The target was an anti-sigma factor antagonist from Actinoplanes, possibly a single domain of it. The site was a largely helical surface, with nonpolar side chains among polar ones, bordered by strands and loops.

Target sequence: MDQTALIDVELDRGHLPAALVVRISGELDFGTTPKVLSVIEGEPPAGSSMIVDLSEVGFCDSSALGVLILVQQATETVGGRTFLAGAQRQVSSALRVTSLDQLFVMCADVDAALHEIRTA

Starting nanobody: EVQLLESGGGLVQAGDSLRLSCAASGRTFSIKLTGWFRQAPGKEREFVAAIYPPIDFTYYADSVKGRFTISRDNAKNTVYLQMNSLKPEDTAIYYCAAAVGLTGGLLYSAANMDYWGQGTQVTVSS

Structure prediction before any mutation:
């Protein structure tokens, strides 16, 4: 069976000891959010912040926004903050109209988020 | 101001079901998050379930996941907690709570809730 993956999720731990970068590309919706949850299970480690790189995500539905809440709650439980990097127009609008942008630190890109963590 | 009134508590047998209601009145348009907490005798108040209606997001404590369901009737400004497969350890006073804003902290912490109901007693006998 030919699998056409419409979402890719990568973890990157190499930037800072207290930061985990989650890079997502594709559409984040009801059908693809299970893959994100599977990849981030048990993350982040104690004291680490999470940077979710959304720069290659053109669409999020309500299921996707729910996953972002779960990431934020898991990160707060271990004492970290959650950064959303590179959110495109549809995604940033969805966060704003649902008031969920108030749970996150919105950054232009991963480097901006890393800078914020480094100077905290 | 917002007022919250819980109802639906009672005495049941282990394995039974109950449905709690939380009716909101007053400035209900300001409510962003509604949740249920419970407090057993001699224990601290603990989170049970919460709902964030703008995206139909629900979240549950591990101890009730799969047995309890939180839901909302927007027309009645009422949040429900359906409690199935009740156990004696579910015995507690159940409180409805609401938050009018979101913060960057733990969303389901009792400290982040702005309004609380008076509570309704649920007792589950073995």

All structures and binding outcomes here came from a predictive model, not from experiments. Numbering runs sequentially along each chain. Replaced residues are always the nanobody's, and their contact partners the target's.

## Mutant 1

Valine went in place of Tyr52, alanine in place of Pro54 and arginine in place of Gly104. The tyrosine had hydrogen-bonded to Thr98's backbone and leaned on Leu100, the proline had grazed Thr98, and the glycine had brushed Gln72, Gln102 and Leu103.

This was predicted to improve binding and became the baseline. Valine only grazed Leu100, alanine settled against Thr98, and arginine lay across Leu103, Phe104 and Val105. The added packing may have outweighed repulsion from target Arg81.

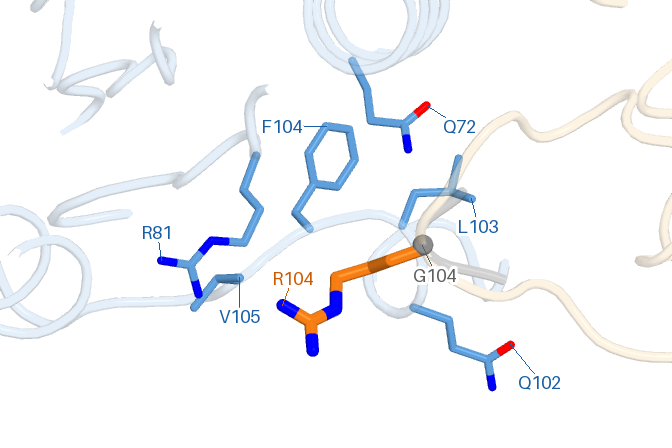
Arginine in place of Gly104 near target Arg81, Leu103, Phe104 and Val105, with the old residue gray, the new orange and the target blue. In every panel, a dashed line is a polar contact in that particular model; some don't hold up in repeat predictions, and the text doesn't count them.

## Mutant 2

Glycine in place of Ile55 came with phenylalanine in place of both Leu102 and Arg104. Ile55 had touched Ser62, Leu65 and Leu100; Leu102 had covered Ser99, Leu100 and Leu103; Arg104 had spanned residues 103–105.

The combination was predicted to impair binding severely, and no reliable pose emerged. Losing isoleucine's nonpolar side chain was a plausible cause, though not isolated.

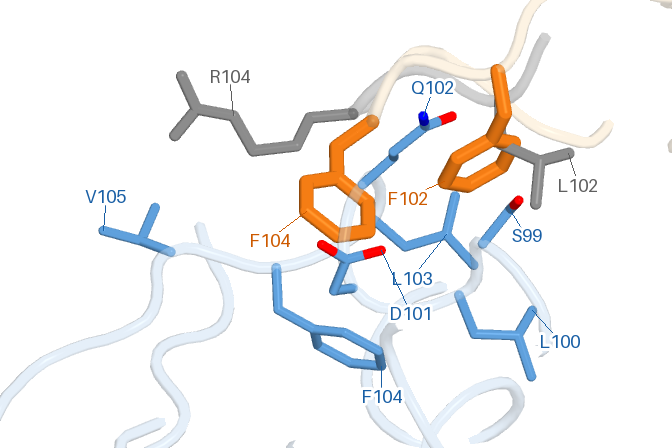
Phenylalanine in place of Leu102 and Arg104, overlaid on the earlier pose beside target residues 99–105.

## Mutant 3

Next came glycine in place of Val52, phenylalanine in place of Leu102 and leucine in place of Gly105. Valine had grazed Leu100, Leu102 had covered Ser99, Leu100 and Leu103, and Gly105's backbone had hydrogen-bonded to Gln72.

These were predicted to destabilize the complex greatly, leaving its arrangement uncertain. A side chain at 105 may have crowded the backbone's close approach.

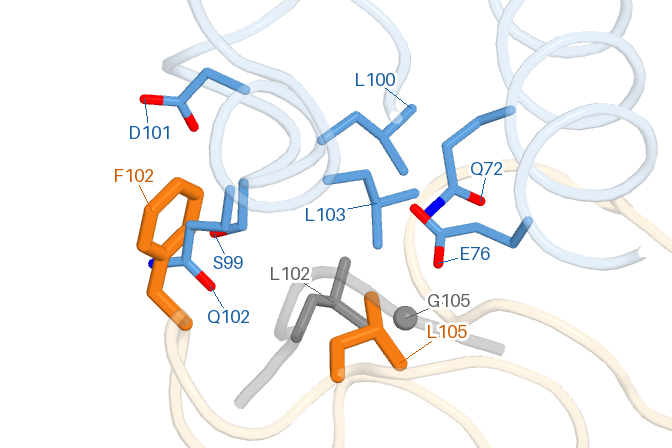
Phenylalanine in place of Leu102 and leucine in place of Gly105, overlaid on the earlier pose near target Gln72, Glu76 and Leu103.

## Mutant 4

The sole replacement was phenylalanine in place of Tyr108, which had rested on Gln73.

It was predicted to be helpful and was kept. The ring now also reached Ile69, a nonpolar neighbor that probably suited it better without the hydroxyl.

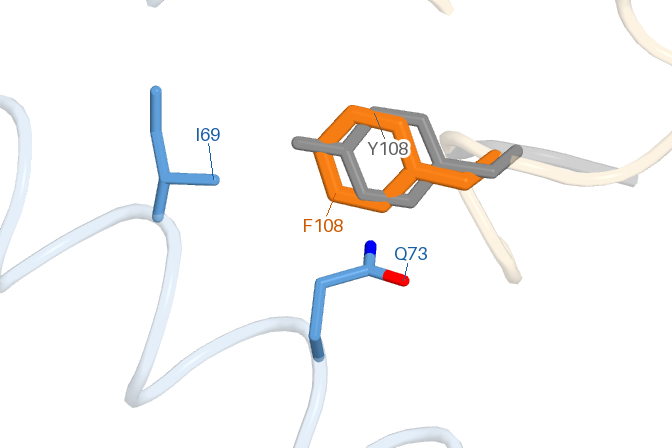
Phenylalanine in place of Tyr108, with target Ile69 and Gln73.

## Mutant 5

Glutamate went in place of Gly101, which had no consistent partner.

The replacement was predicted to be harmless but no better, so the baseline stood. Glutamate merely brushed Gln102, probably staying mostly in solvent.

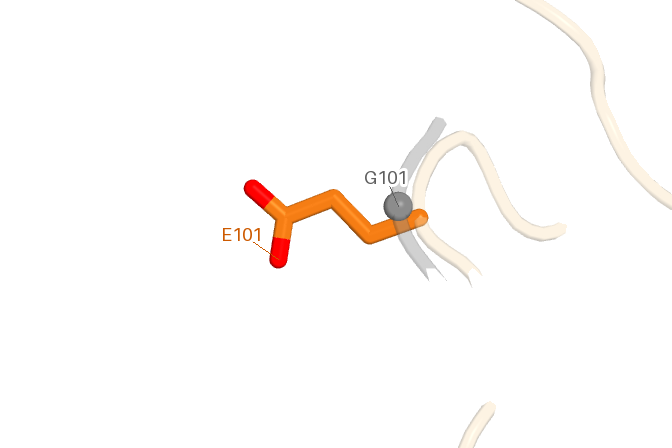
Glutamate in place of Gly101, with no target residue close enough to draw.

## Mutant 6

This mutant had arginine in place of Thr103, threonine in place of Ser109 and glutamate in place of Ala111. Only Thr103 had reached the target, skimming Gln102 and Leu103.

Binding was predicted to improve, and all three were carried forward. Arginine skimmed the same pair plus Gln72, the others made no lasting contact, and nanobody Leu107 gained packing against Gln73. These small shifts did not clearly explain the gain.

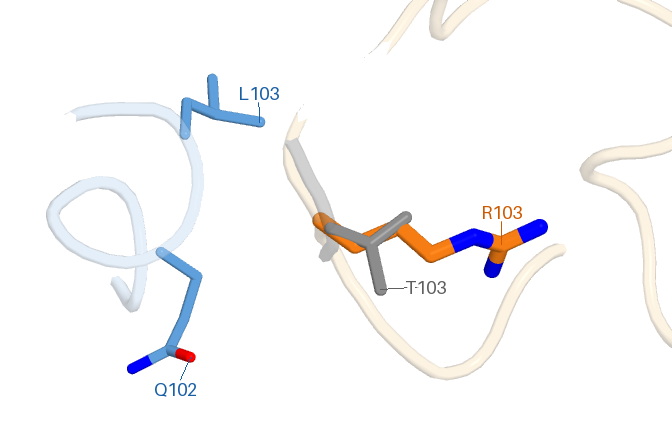
Arginine in place of Thr103, beside target Gln102 and Leu103.

## Mutant 7

Isoleucine went in place of Ala99, phenylalanine in place of Arg104 and serine in place of Asn112. Only arginine had engaged the target, lying on Leu103 and Val105 and hydrogen-bonding to the backbones of Gln102 and Phe104.

The set was predicted to stabilize the complex and became the baseline. The ring lay against target Arg81, Leu103, Phe104 and Val105, and nanobody Gly105 gained a backbone hydrogen bond to Glu76. Removing a positive charge near Arg81 may have helped, though the two noncontacting replacements could also have contributed.

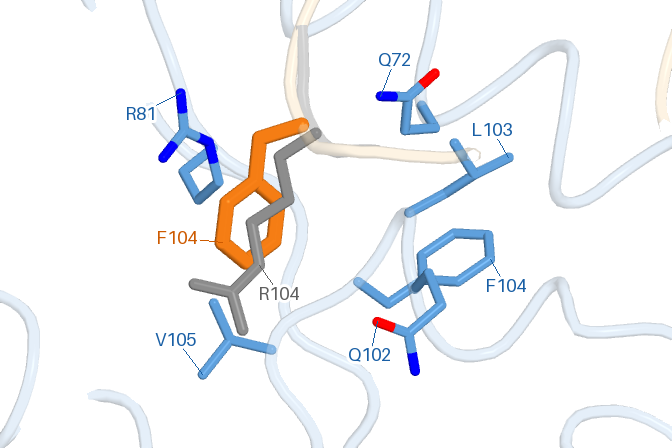
Phenylalanine in place of Arg104, among target Arg81, Leu103, Phe104 and Val105.

## Mutant 8

Glycine was tried in place of nanobody Phe104, the ring resting on Arg81 and residues 103–105.

Predicted binding was essentially unchanged, and phenylalanine stayed. The ring's contacts and Gly105's bond to Glu76 vanished, but glycine made a backbone-to-backbone hydrogen bond with Gln102, perhaps compensating.

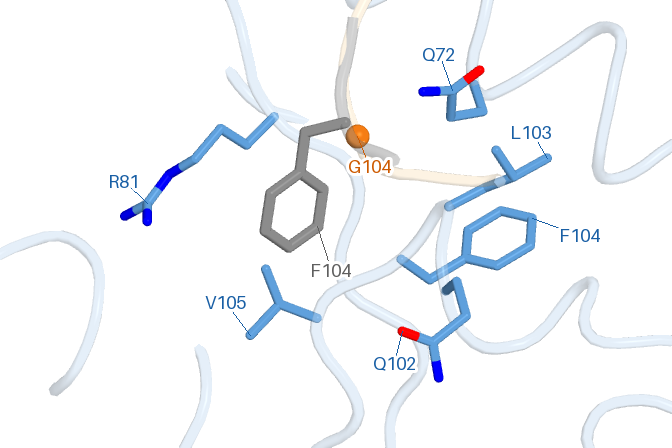
Glycine in place of nanobody Phe104, near target Arg81, Gln102 and Leu103.

## Mutant 9

Proline went in place of both Val52 and Gly105, and phenylalanine in place of Leu107. Valine had grazed Ile69. Gly105's backbone had hydrogen-bonded to Gln72, Gln73 and Glu76, while Leu107 had made a backbone bond to Gln73 and touched Gln73 and Leu103.

This was predicted to be very harmful, with no dependable pose. Proline lacks an amide hydrogen and restricts the backbone, so it may have disrupted the bonding at 105.

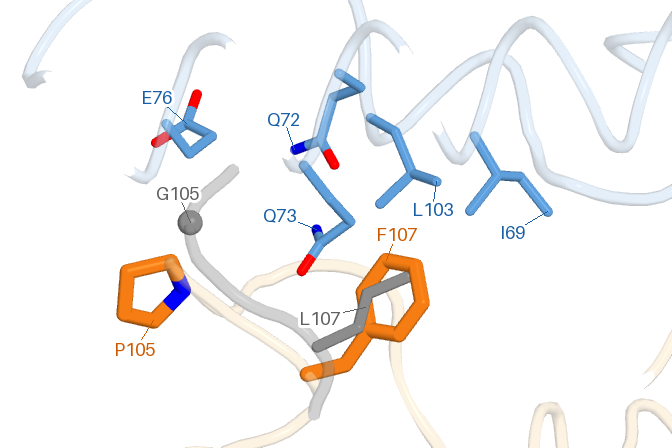
Proline in place of Gly105 and phenylalanine in place of Leu107, overlaid on the earlier pose near target Gln72, Gln73 and Glu76.

## Mutant 10

The replacements were valine in place of Leu102, threonine in place of Gly105 and arginine in place of Leu107. Leu102 had covered Ser99, Leu100 and Leu103; the other two had supplied backbone bonds to the helix carrying Gln73.

Together they were predicted to impair binding sharply. Valine only brushed Gln102, threonine rested on Glu76, and arginine formed a salt bridge with Glu76. That pairing apparently could not offset the lost backbone bonds and nonpolar packing.

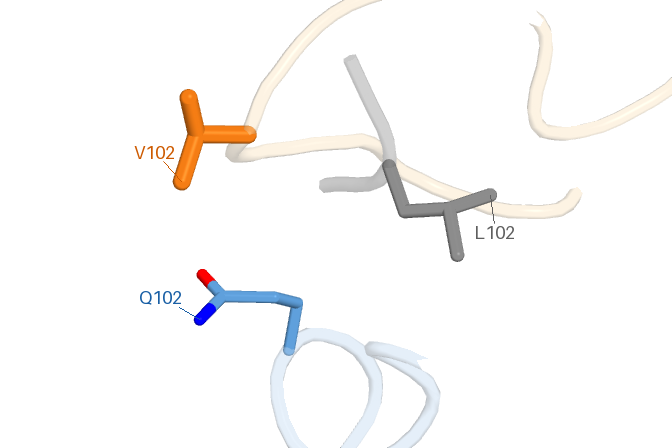
Valine in place of Leu102 near target Gln102, with the old binder overlaid on the new pose.

## Mutant 11

Here histidine stood in place of Phe104, serine in place of Gly105 and tyrosine in place of Leu107. The originals had, respectively, covered Arg81 and residues 103–105, bonded to Gln72, Gln73 and Glu76, and contacted Gln73 and Leu103.

The complex was predicted to be strongly destabilized. Histidine's backbone bonded to Gln72, and tyrosine bonded to Gln73 and Glu76, but serine merely rested on Glu76. Contacts with Ile69, Thr98 and Leu100 were also lost, suggesting a shifted interface.

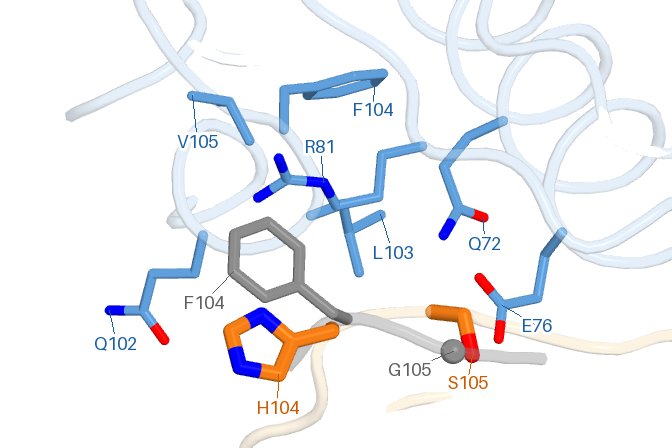
Histidine in place of nanobody Phe104 and serine in place of Gly105, near target Gln72, Glu76 and Arg81.

## Mutant 12

Phenylalanine went in place of Tyr59 and Leu102, and leucine in place of Phe108. Their respective partners had been Leu70; Ser99, Leu100 and Leu103; and Gln73.

The trio was predicted to be neutral and was not kept. Phe59 added Ile69 and Phe102 retained leucine's partners, while Leu108 only grazed Gln73 and nanobody Phe57 lost Ile69. Gains and losses may have canceled.

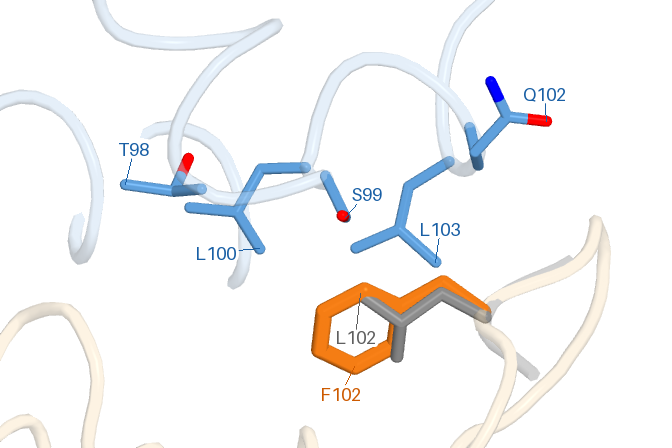
Phenylalanine in place of Leu102, near target Ser99, Leu100 and Leu103.

## Mutant 13

Phenylalanine in place of Leu102, which lay on Ser99, Leu100 and Leu103, was then tested alone.

It was predicted to be harmless, without displacing the baseline. The ring kept all three partners, suggesting that other replacements drove the losses in mutants 2 and 3.

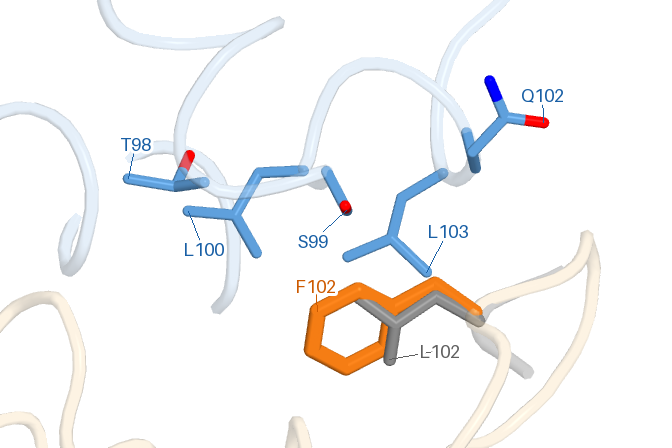
Phenylalanine alone in place of Leu102, beside target Ser99, Leu100 and Leu103.

## Mutant 14

This mutant carried proline in place of Ala54, aspartate in place of Gly101 and glycine in place of Phe104. Alanine had touched Thr98, Gly101 nothing consistently, and phenylalanine Arg81 and residues 103–105.

The combination was predicted to impair binding. Proline kept Thr98 and aspartate found no partner, but nanobody Ile55 lost Thr98 and Leu100. Glycine also lacked the Gln102 bond seen in mutant 8, perhaps leaving the ring's loss uncompensated.

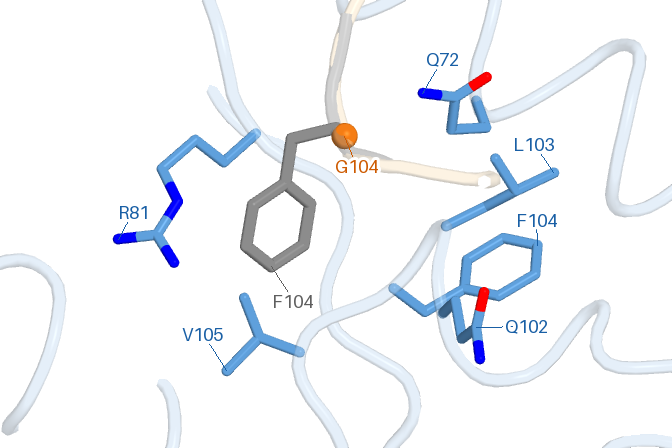
Glycine in place of nanobody Phe104, beside target Gln72, Gln102 and Leu103.

## Mutant 15

Methionine went in place of Leu102, the residue covering Ser99, Leu100 and Leu103.

Little change in binding was predicted, and leucine stayed. Methionine lay against Gln102 and Leu103, apparently offering comparable nonpolar contact.

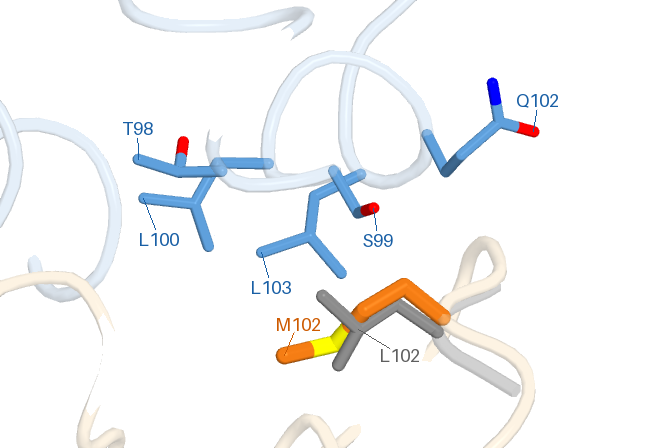
Methionine in place of Leu102, near target Leu100, Gln102 and Leu103.

## Mutant 16

Tyrosine went in place of Ile55, which had nestled among Ser62, Leu65, Thr98 and Leu100.

This single replacement was predicted to be severely harmful, and no convincing pose remained. The hollow was probably too tight for a ring.

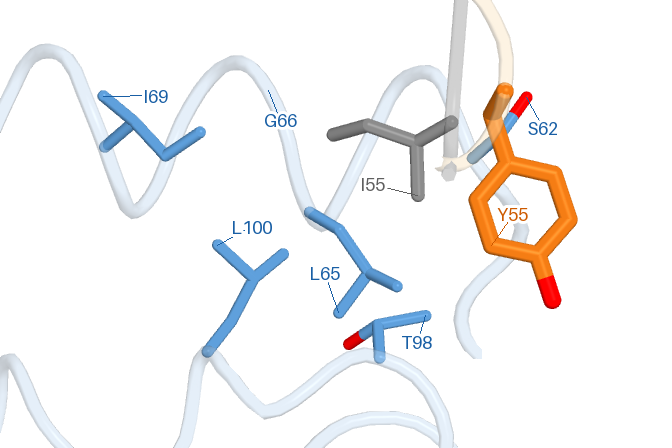
Tyrosine in place of Ile55, overlaid on the earlier pose among target Ser62, Leu65, Thr98 and Leu100.

## The overall best

Mutant 7, which included the replacements from mutants 1, 4 and 6, was predicted to bind far better than the start, with a confidently modeled interface.

Final nanobody: EVQLLESGGGLVQAGDSLRLSCAASGRTFSIKLTGWFRQAPGKEREFVAAIVPAIDFTYYADSVKGRFTISRDNAKNTVYLQMNSLKPEDTAIYYCAAIVGLRFGLLFTAESMDYWGQGTQVTVSS

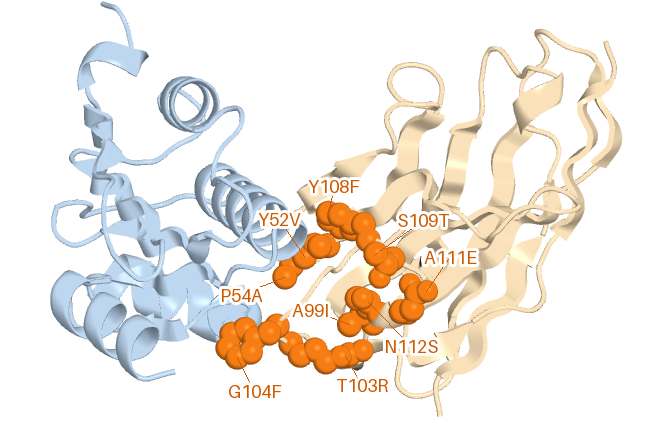
The final complex, with the target pale blue, the nanobody pale orange and changed side chains as orange spheres.

In CDR2, the predictions favored a compact aliphatic residue, Ile55, in the hollow by target Leu65 and Leu100. Aromatics at nanobody 57 and 59 stayed against the helix bearing Leu70.

In CDR3, they favored a sizable nonpolar residue at 102 against target Leu103, with leucine, phenylalanine and methionine performing alike. Phenylalanine suited position 104, though it was not essential, and beat tyrosine at 108. Gly105 and Leu107 supplied backbone hydrogen bonds to the helix bearing Gln72, Gln73 and Glu76.

The predictions argued against tyrosine, and probably glycine, at 55, and against disturbing Gly105 or Leu107, although those two were only changed alongside other positions.